Target, the bacillithiol system redox-active protein YtxJ from Chitinophagaceae: MLNWISLTEIDELIRIKEKSFQKPQVLFKHSTRCGTSSLVLNRLERAKEIPEADFYFVDLIRYRNVSNKIADLFNVYHESPQVLLIKNGKCYYEESHLGIDMHELNDQIALLN

Starting design, a 73-residue minibinder: MRFYRNFEGFSREDFLEAINEYYKYIRRRNGRRNLRERYLIKKEAKRRIREARSPEEMRRIMEDFMRIMDRYQ

Folding the sequences together gives this model.
């Protein structure tokens, strides 16, 4: 059900920021070397209710440059794993580690409407 | 729910997780009311914990966070 868009290049972030004025953009930063990250990914993929948003997956091991640019562009403290909700060009909500929860994400997106 | 006393032996990571746990506890009682406001309070508390220079400072930040969040019960 959840369809990940693989985010591998920095210039994609500018397009995501632009798309965020029309539709919420969700960025998930994942580390394959982190057990917590894998647990969180599994929980997100098992979620029964998926919000209306585009979902992007960032492999932190392979694409650290993208991860670094996310922190810079959206002025957020880097965490791993981390989810960011981008709307109207800004990071409206972010969460990390075991705090990442699809129910909370759904509620935050609902507040945008 | 019984929350931490004294926070003895807590690392910075332990405080960050305790903030998440307390936020979830308040959310259960408060639902979606003031969700944006409560999130911003949590975000600021985490920022202060990341910048804190001692366990004592982190303890005070956590205590302040819980006191502020209690207003949303």
């Amino acid at each position: 059900m959840l369809n990940w868009i693989s985010l591998t290049e920095i210039d994609e972030l500018i397009r995501i920021k632009e798309k965020s004025f029309q539709k919420p953009q969700v960025l998930f930063k994942h580390s394959t070397r982190c057990g917590t990250s894998s647990l969180v990914l599994n929980r997100l993929e098992r979620a029964k209710e998926i919000p209306e948003a585009d979902f992007y997956f960032v492999d932190l091991i392979r694409y650290r440059n993208v991860s670094n640019k996310i922190a810079d562009l959206f002025n957020v403290y880097h965490e791993s794993p981390q989810v960011l909700l981008i709307k109207n060009g800004k990071c409206y909500y972010e969460e990390s580690h075991l705090g990442i929860d699809m129910h909370e994400l759904n509620d935050q997106i609902a507040l945008l409407n | 729910m019984r929350f931490y006393r004294n926070f003895e032996g807590f690392s910075r990571e332990d405080f960050l997780e305790a903030i998440n746990e307390y936020y979830k506890y308040i959310r259960r009682r408060n639902g979606r009311r003031n969700l944006r406001e409560r999130y911003l309070i949590k975000k600021e508390a985490k920022r202060r914990i990341r910048e804190a220079r001692s366990p004592e400072e982190m303890r005070r930040i956590m205590e302040d966070f819980m006191r502020i969040m209690d207003r949303y019960q």

The site was largely acidic. It ran from a target strand (Y92 to S96) through a loop (H97 to D101) into a helix carrying E104, D107, Q108 and L111, with Y77 and E79 on another loop. Binder helix 1 faced G99 and E104, while helix 2 met the target helix, the strand and Y77. Every statement about binding here was inferred from computed structures, and neither structures nor outcomes were measured.

## Round 1: positions 32 and 36

The binder took R to E at both positions 32 and 36, and predicted affinity fell. Loop residue R32 had formed a salt bridge with target D107, while R36 in helix 2 had rested on Y92 and hydrogen bonded to its backbone. The mutant could not be placed reliably. Repulsion from the acidic site was a plausible cause, though the pairing hid each mutation's share.

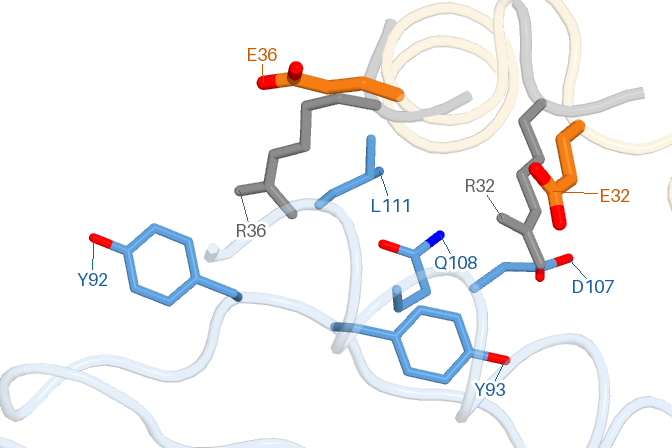
R to E at positions 32 and 36, with old side chains gray, new ones orange, and target residues including Y92 and D107 blue. In every panel, a dashed line is a polar contact in that particular model; only those that persist from model to model count as bonds in the text.

## Round 2: positions 23 and 42

Y to D at position 23, together with K to R at position 42, left computed binding about level. In helix 1, a hydrogen bond to target E104 gave way to a like charge beside it. In helix 2, R42 kept the salt bridge to E95 and also reached E104, so the effects may have cancelled.

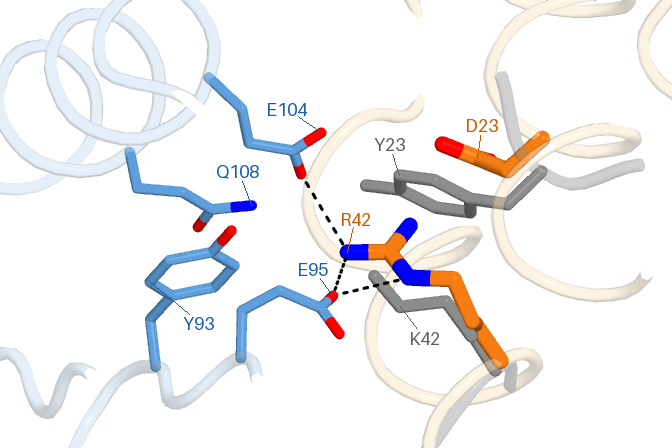
Y to D at position 23 and K to R at position 42, near target E95 and E104.

## Round 3: position 36

With R to W at position 36, computed binding went down. No dependable bound arrangement emerged to show what tryptophan did. Arginine's flexible chain and polar tip probably suited target Y92 and its backbone better than a bulky ring.

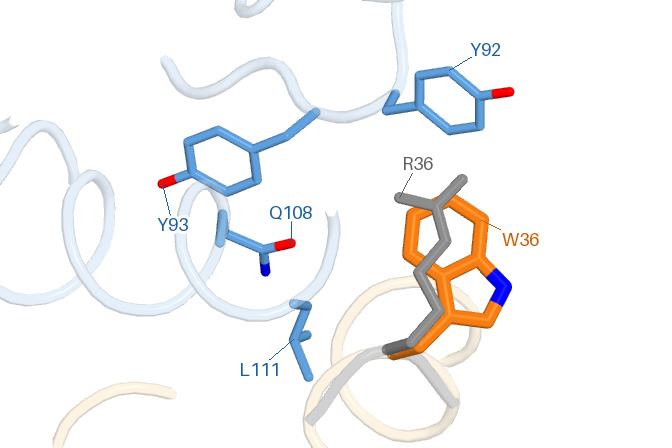
R to W at position 36, beside target Y92 and Y93.

## Round 4: position 32

R to F at position 32 made little difference to predicted affinity. Phenylalanine lost the salt bridge but lay against target D107 and A110, suggesting that packing could stand in for charge here. Binder K24 also came near the like charge of target R43.

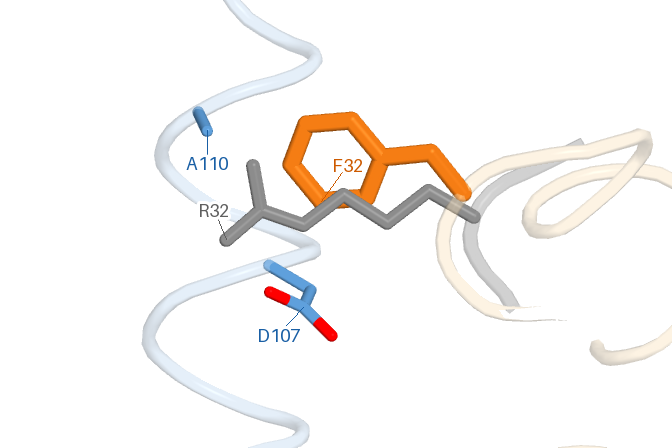
R to F at position 32, with target D107 and A110.

## Round 5: position 17

Computed binding held steady after E to R at position 17. This helix 1 glutamate had only grazed target L98, and arginine found no lasting partner, consistent with a position on the rim.

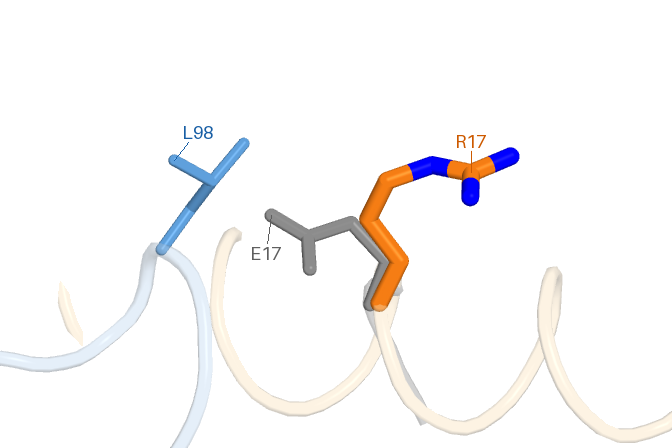
E to R at position 17, near target L98.

## Round 6: position 50

R to L at position 50 made predicted affinity fall. In helix 2, R50 had leaned on target Y77 and paired with E79. Leucine, shorter and uncharged, could not supply that salt bridge, but the mutant's placement was too uncertain to confirm the cause.

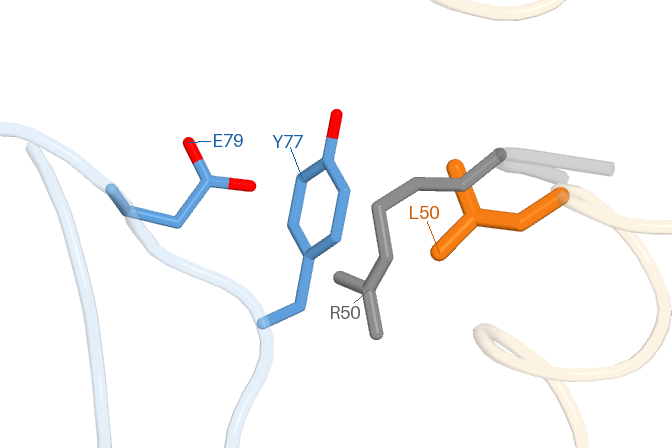
R to L at position 50, with target Y77 and E79.

## Round 7: position 35

After L to M at position 35, computed binding was essentially unchanged. Methionine in helix 2 kept leucine's packing against target D107, Q108 and L111 and extended to E104. A flexible hydrophobic chain apparently served equally well.

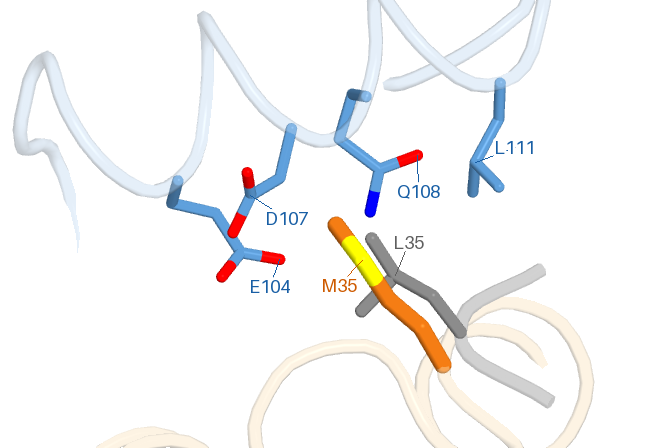
L to M at position 35, facing target E104, D107, Q108 and L111.

## Round 8: position 39

Y to I at position 39 sent computed binding down. From helix 2, tyrosine had sat against target Y93 and hydrogen bonded to the backbone of E94. The mutant had no trustworthy docked position, perhaps because isoleucine lacked both the ring and the hydroxyl.

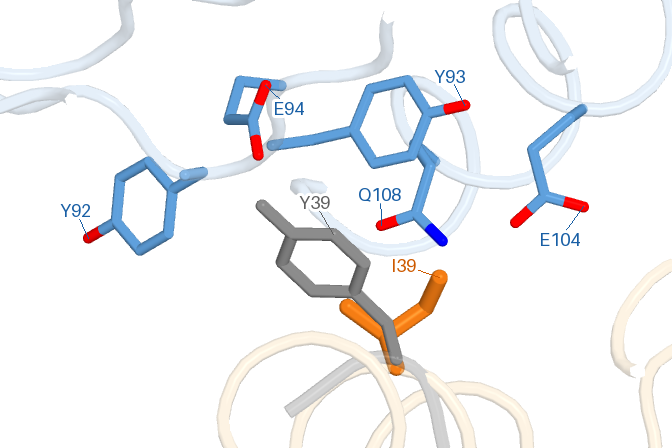
Y to I at position 39, by target Y92, Y93 and E94.

## Round 9: position 23

Y to F at position 23 left predicted affinity about where it was, so the starting design remained the incumbent. Removing the hydroxyl cost the hydrogen bond and most contact with target E104. Possibly in compensation, binder N20 bonded to the backbone of S96 and binder R27 paired with D101, although binder K24 again approached target R43.

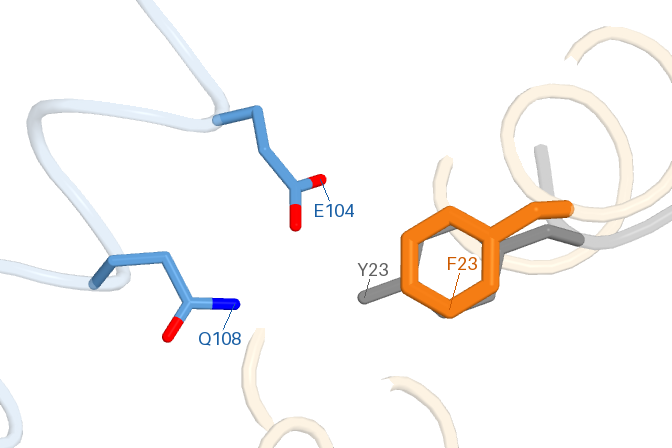
Y to F at position 23, near target E104 and Q108.

## Round 10: positions 24 and 27

K to L at position 24 came with R to Y at position 27, and predicted affinity rose sharply, giving a new incumbent. Both sat in helix 1. L24 gave up lysine's hydrogen bond to the backbone of target L98 and covered D101 as well as G99.

Y27 traded salt bridges with target E104 and D107 for packing across H103, E104 and D107, with hydrogen bonds to D107 and the backbones of H103 and E104. Close fit seemed to outweigh charge here, though this round could not divide the credit.

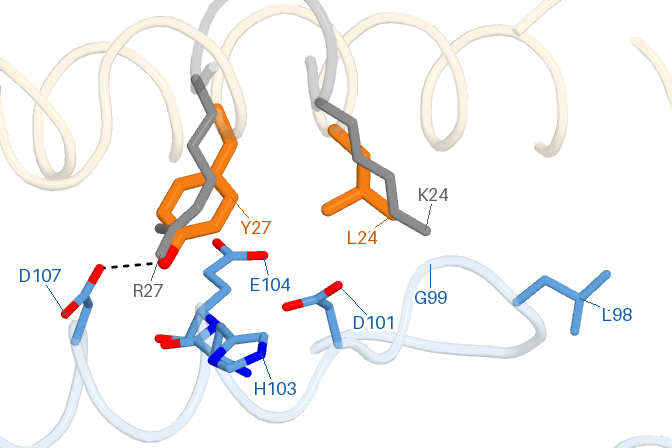
K to L at position 24 and R to Y at position 27, with target G99, D101, H103, E104 and D107.

## Round 11: position 23

Computed binding went up with Y to K at position 23, which joined the incumbent. Where tyrosine had engaged target E104, lysine packed against and formed salt bridges with both E95 and E104, plausibly suiting the acidic gap between strand and helix. Among other shifts, binder K42 gained a hydrogen bond to the backbone of E94, while binder K46 and R50 lost salt bridges to E95 and E79, respectively.

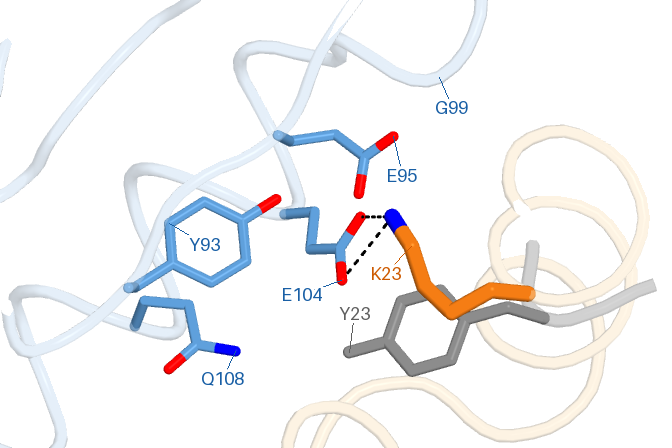
Y to K at position 23, with target E95 and E104.

## Round 12: position 39

Predicted affinity fell on changing Y to Q at position 39. Glutamine preserved the contact with target Y93 and the backbone hydrogen bond to E94, but no longer packed against E94. Binder E17 and R36 also lost their hydrogen bonds to H97 and Y92. Together with round 8, this suggested that the aromatic ring itself mattered.

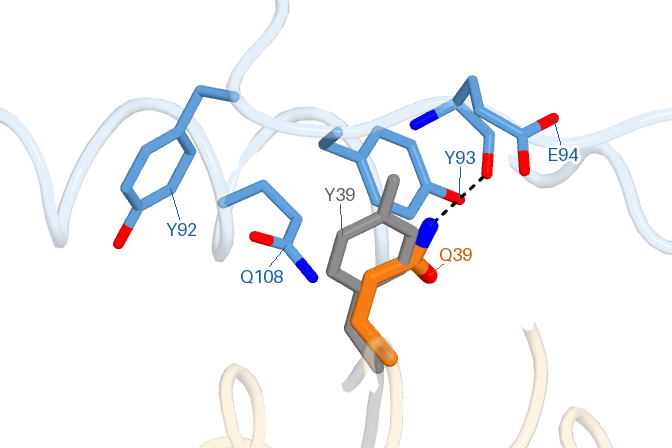
Y to Q at position 39, beside target Y93 and E94.

## Round 13: position 24

L to T at position 24 brought computed binding down. Leucine had covered target G99 and D101, whereas threonine merely brushed L98 and G99. Because glycine leaves the loop backbone exposed, a longer hydrophobic side chain probably filled the space better.

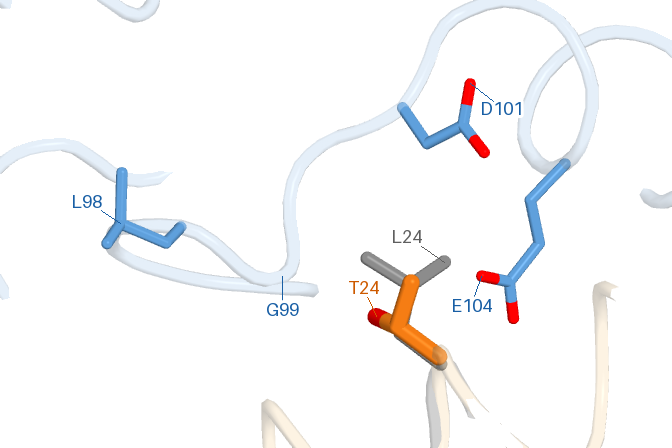
L to T at position 24, near target L98, G99 and D101.

## Round 14: position 23

K to H at position 23 scarcely moved predicted affinity, and the incumbent kept lysine. Histidine replaced the salt bridges with a hydrogen bond to target E104, still packing against it, while binder K46 regained E95. A full positive charge at position 23 therefore seemed dispensable, perhaps because its neighbours adjusted.

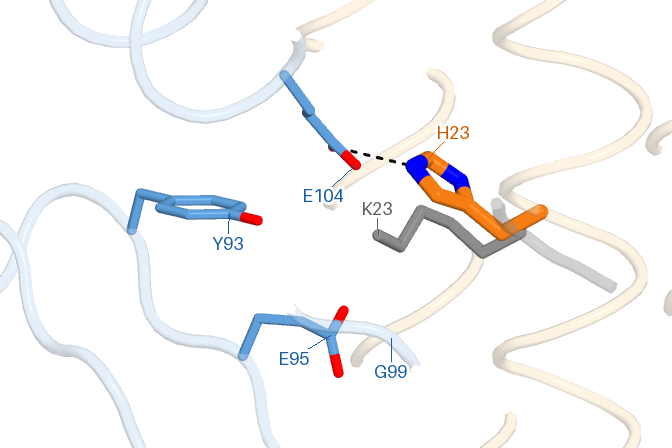
K to H at position 23, with target E95, G99 and E104.

## Round 15: position 46

With K to I at position 46, predicted affinity fell. In the incumbent, this helix 2 lysine paired with target E79 and hydrogen bonded to S96. Isoleucine made no persistent contact, and binder K42 lost its hydrogen bond to E94. Binder R50 picked up E79, apparently without making up the loss.

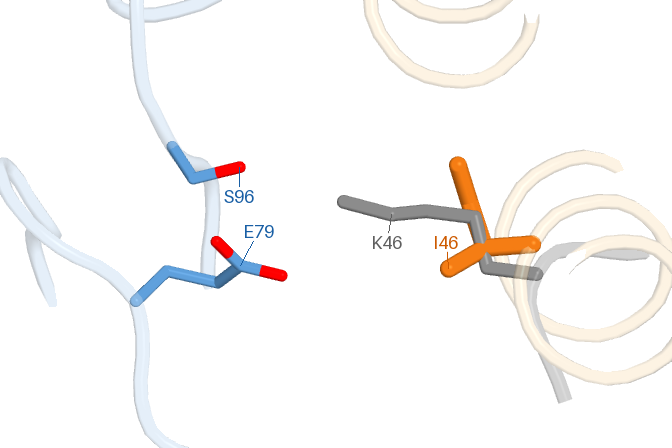
K to I at position 46, near target E79 and S96.

## Round 16: position 27

Y to H at position 27 sent computed binding up, and the mutation was carried forward. The smaller ring retained packing on target E104 and D107 and the hydrogen bond to D107, but lost H103 and the backbone bonds. These local changes did not explain the gain. New packing of binder E17 on L98 and N20 on G99, and a salt bridge from binder K46 to E95, may have helped, though other contacts disappeared.

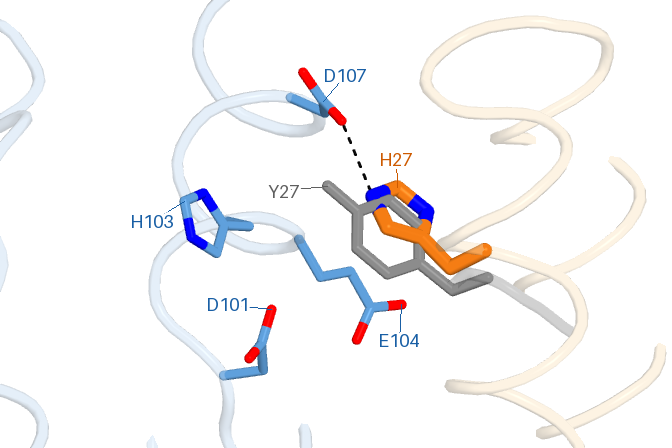
Y to H at position 27, facing target H103, E104 and D107.

## Round 17: position 35

After L to Y at position 35, predicted affinity fell steeply. Tyrosine still touched target Q108 and L111 but lost D107, and binder R36 stopped packing on Y92. Fresh contacts from binder R32 and Y39 did not rescue it. Since methionine had been tolerated, the rigid, larger ring was probably a poor fit against the target helix.

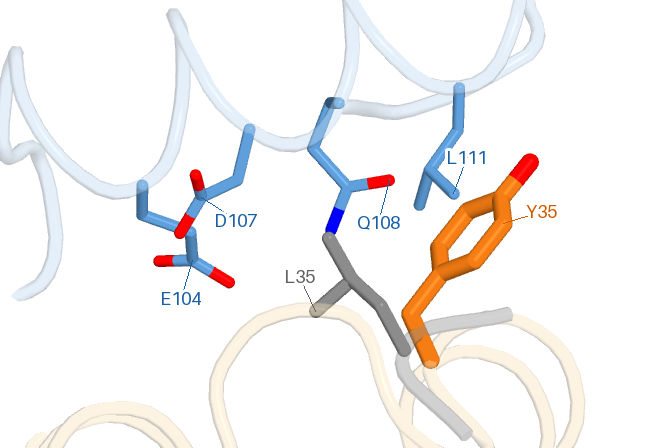
L to Y at position 35, by target D107, Q108 and L111.

## The resulting design

The overall best was the round 16 incumbent, whose predicted affinity stood far above that of the start. It carried Y to K at position 23, K to L at position 24 and R to H at position 27.

Final sequence: MRFYRNFEGFSREDFLEAINEYKLYIHRRNGRRNLRERYLIKKEAKRRIREARSPEEMRRIMEDFMRIMDRYQ

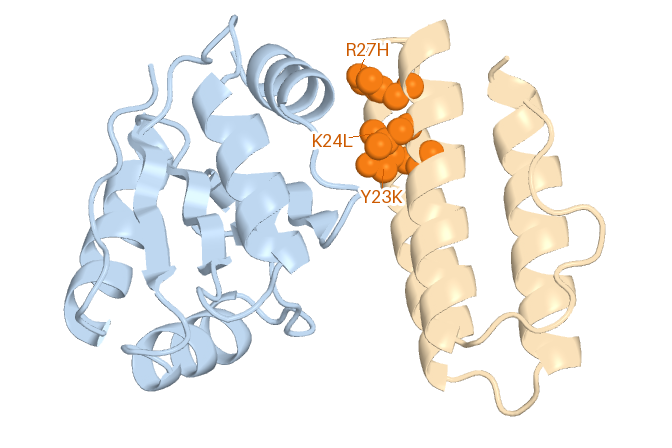
The final complex, with the target pale blue, the binder pale orange and the side chains that differ from the start as orange spheres.

On binder helix 1, the predictions favored lysine or histidine at position 23 beside target E104, leucine at 24 over G99 and D101, and histidine at 27 hydrogen bonding to D107. On helix 2, they favored leucine or methionine at 35 against the target helix, arginine at 36 and tyrosine at 39 for packing and backbone hydrogen bonds along the strand, and long basic side chains at 42, 46 and 50 toward E95, S96 and the Y77 loop. Position 17 tolerated arginine, and 32 tolerated phenylalanine.

The changes to avoid, as computed, were acidic residues at 32 and 36 together, bulky rings at 35 or 36, a short side chain at 24, loss of the tyrosine at 39, and aliphatic replacements at 46 or 50.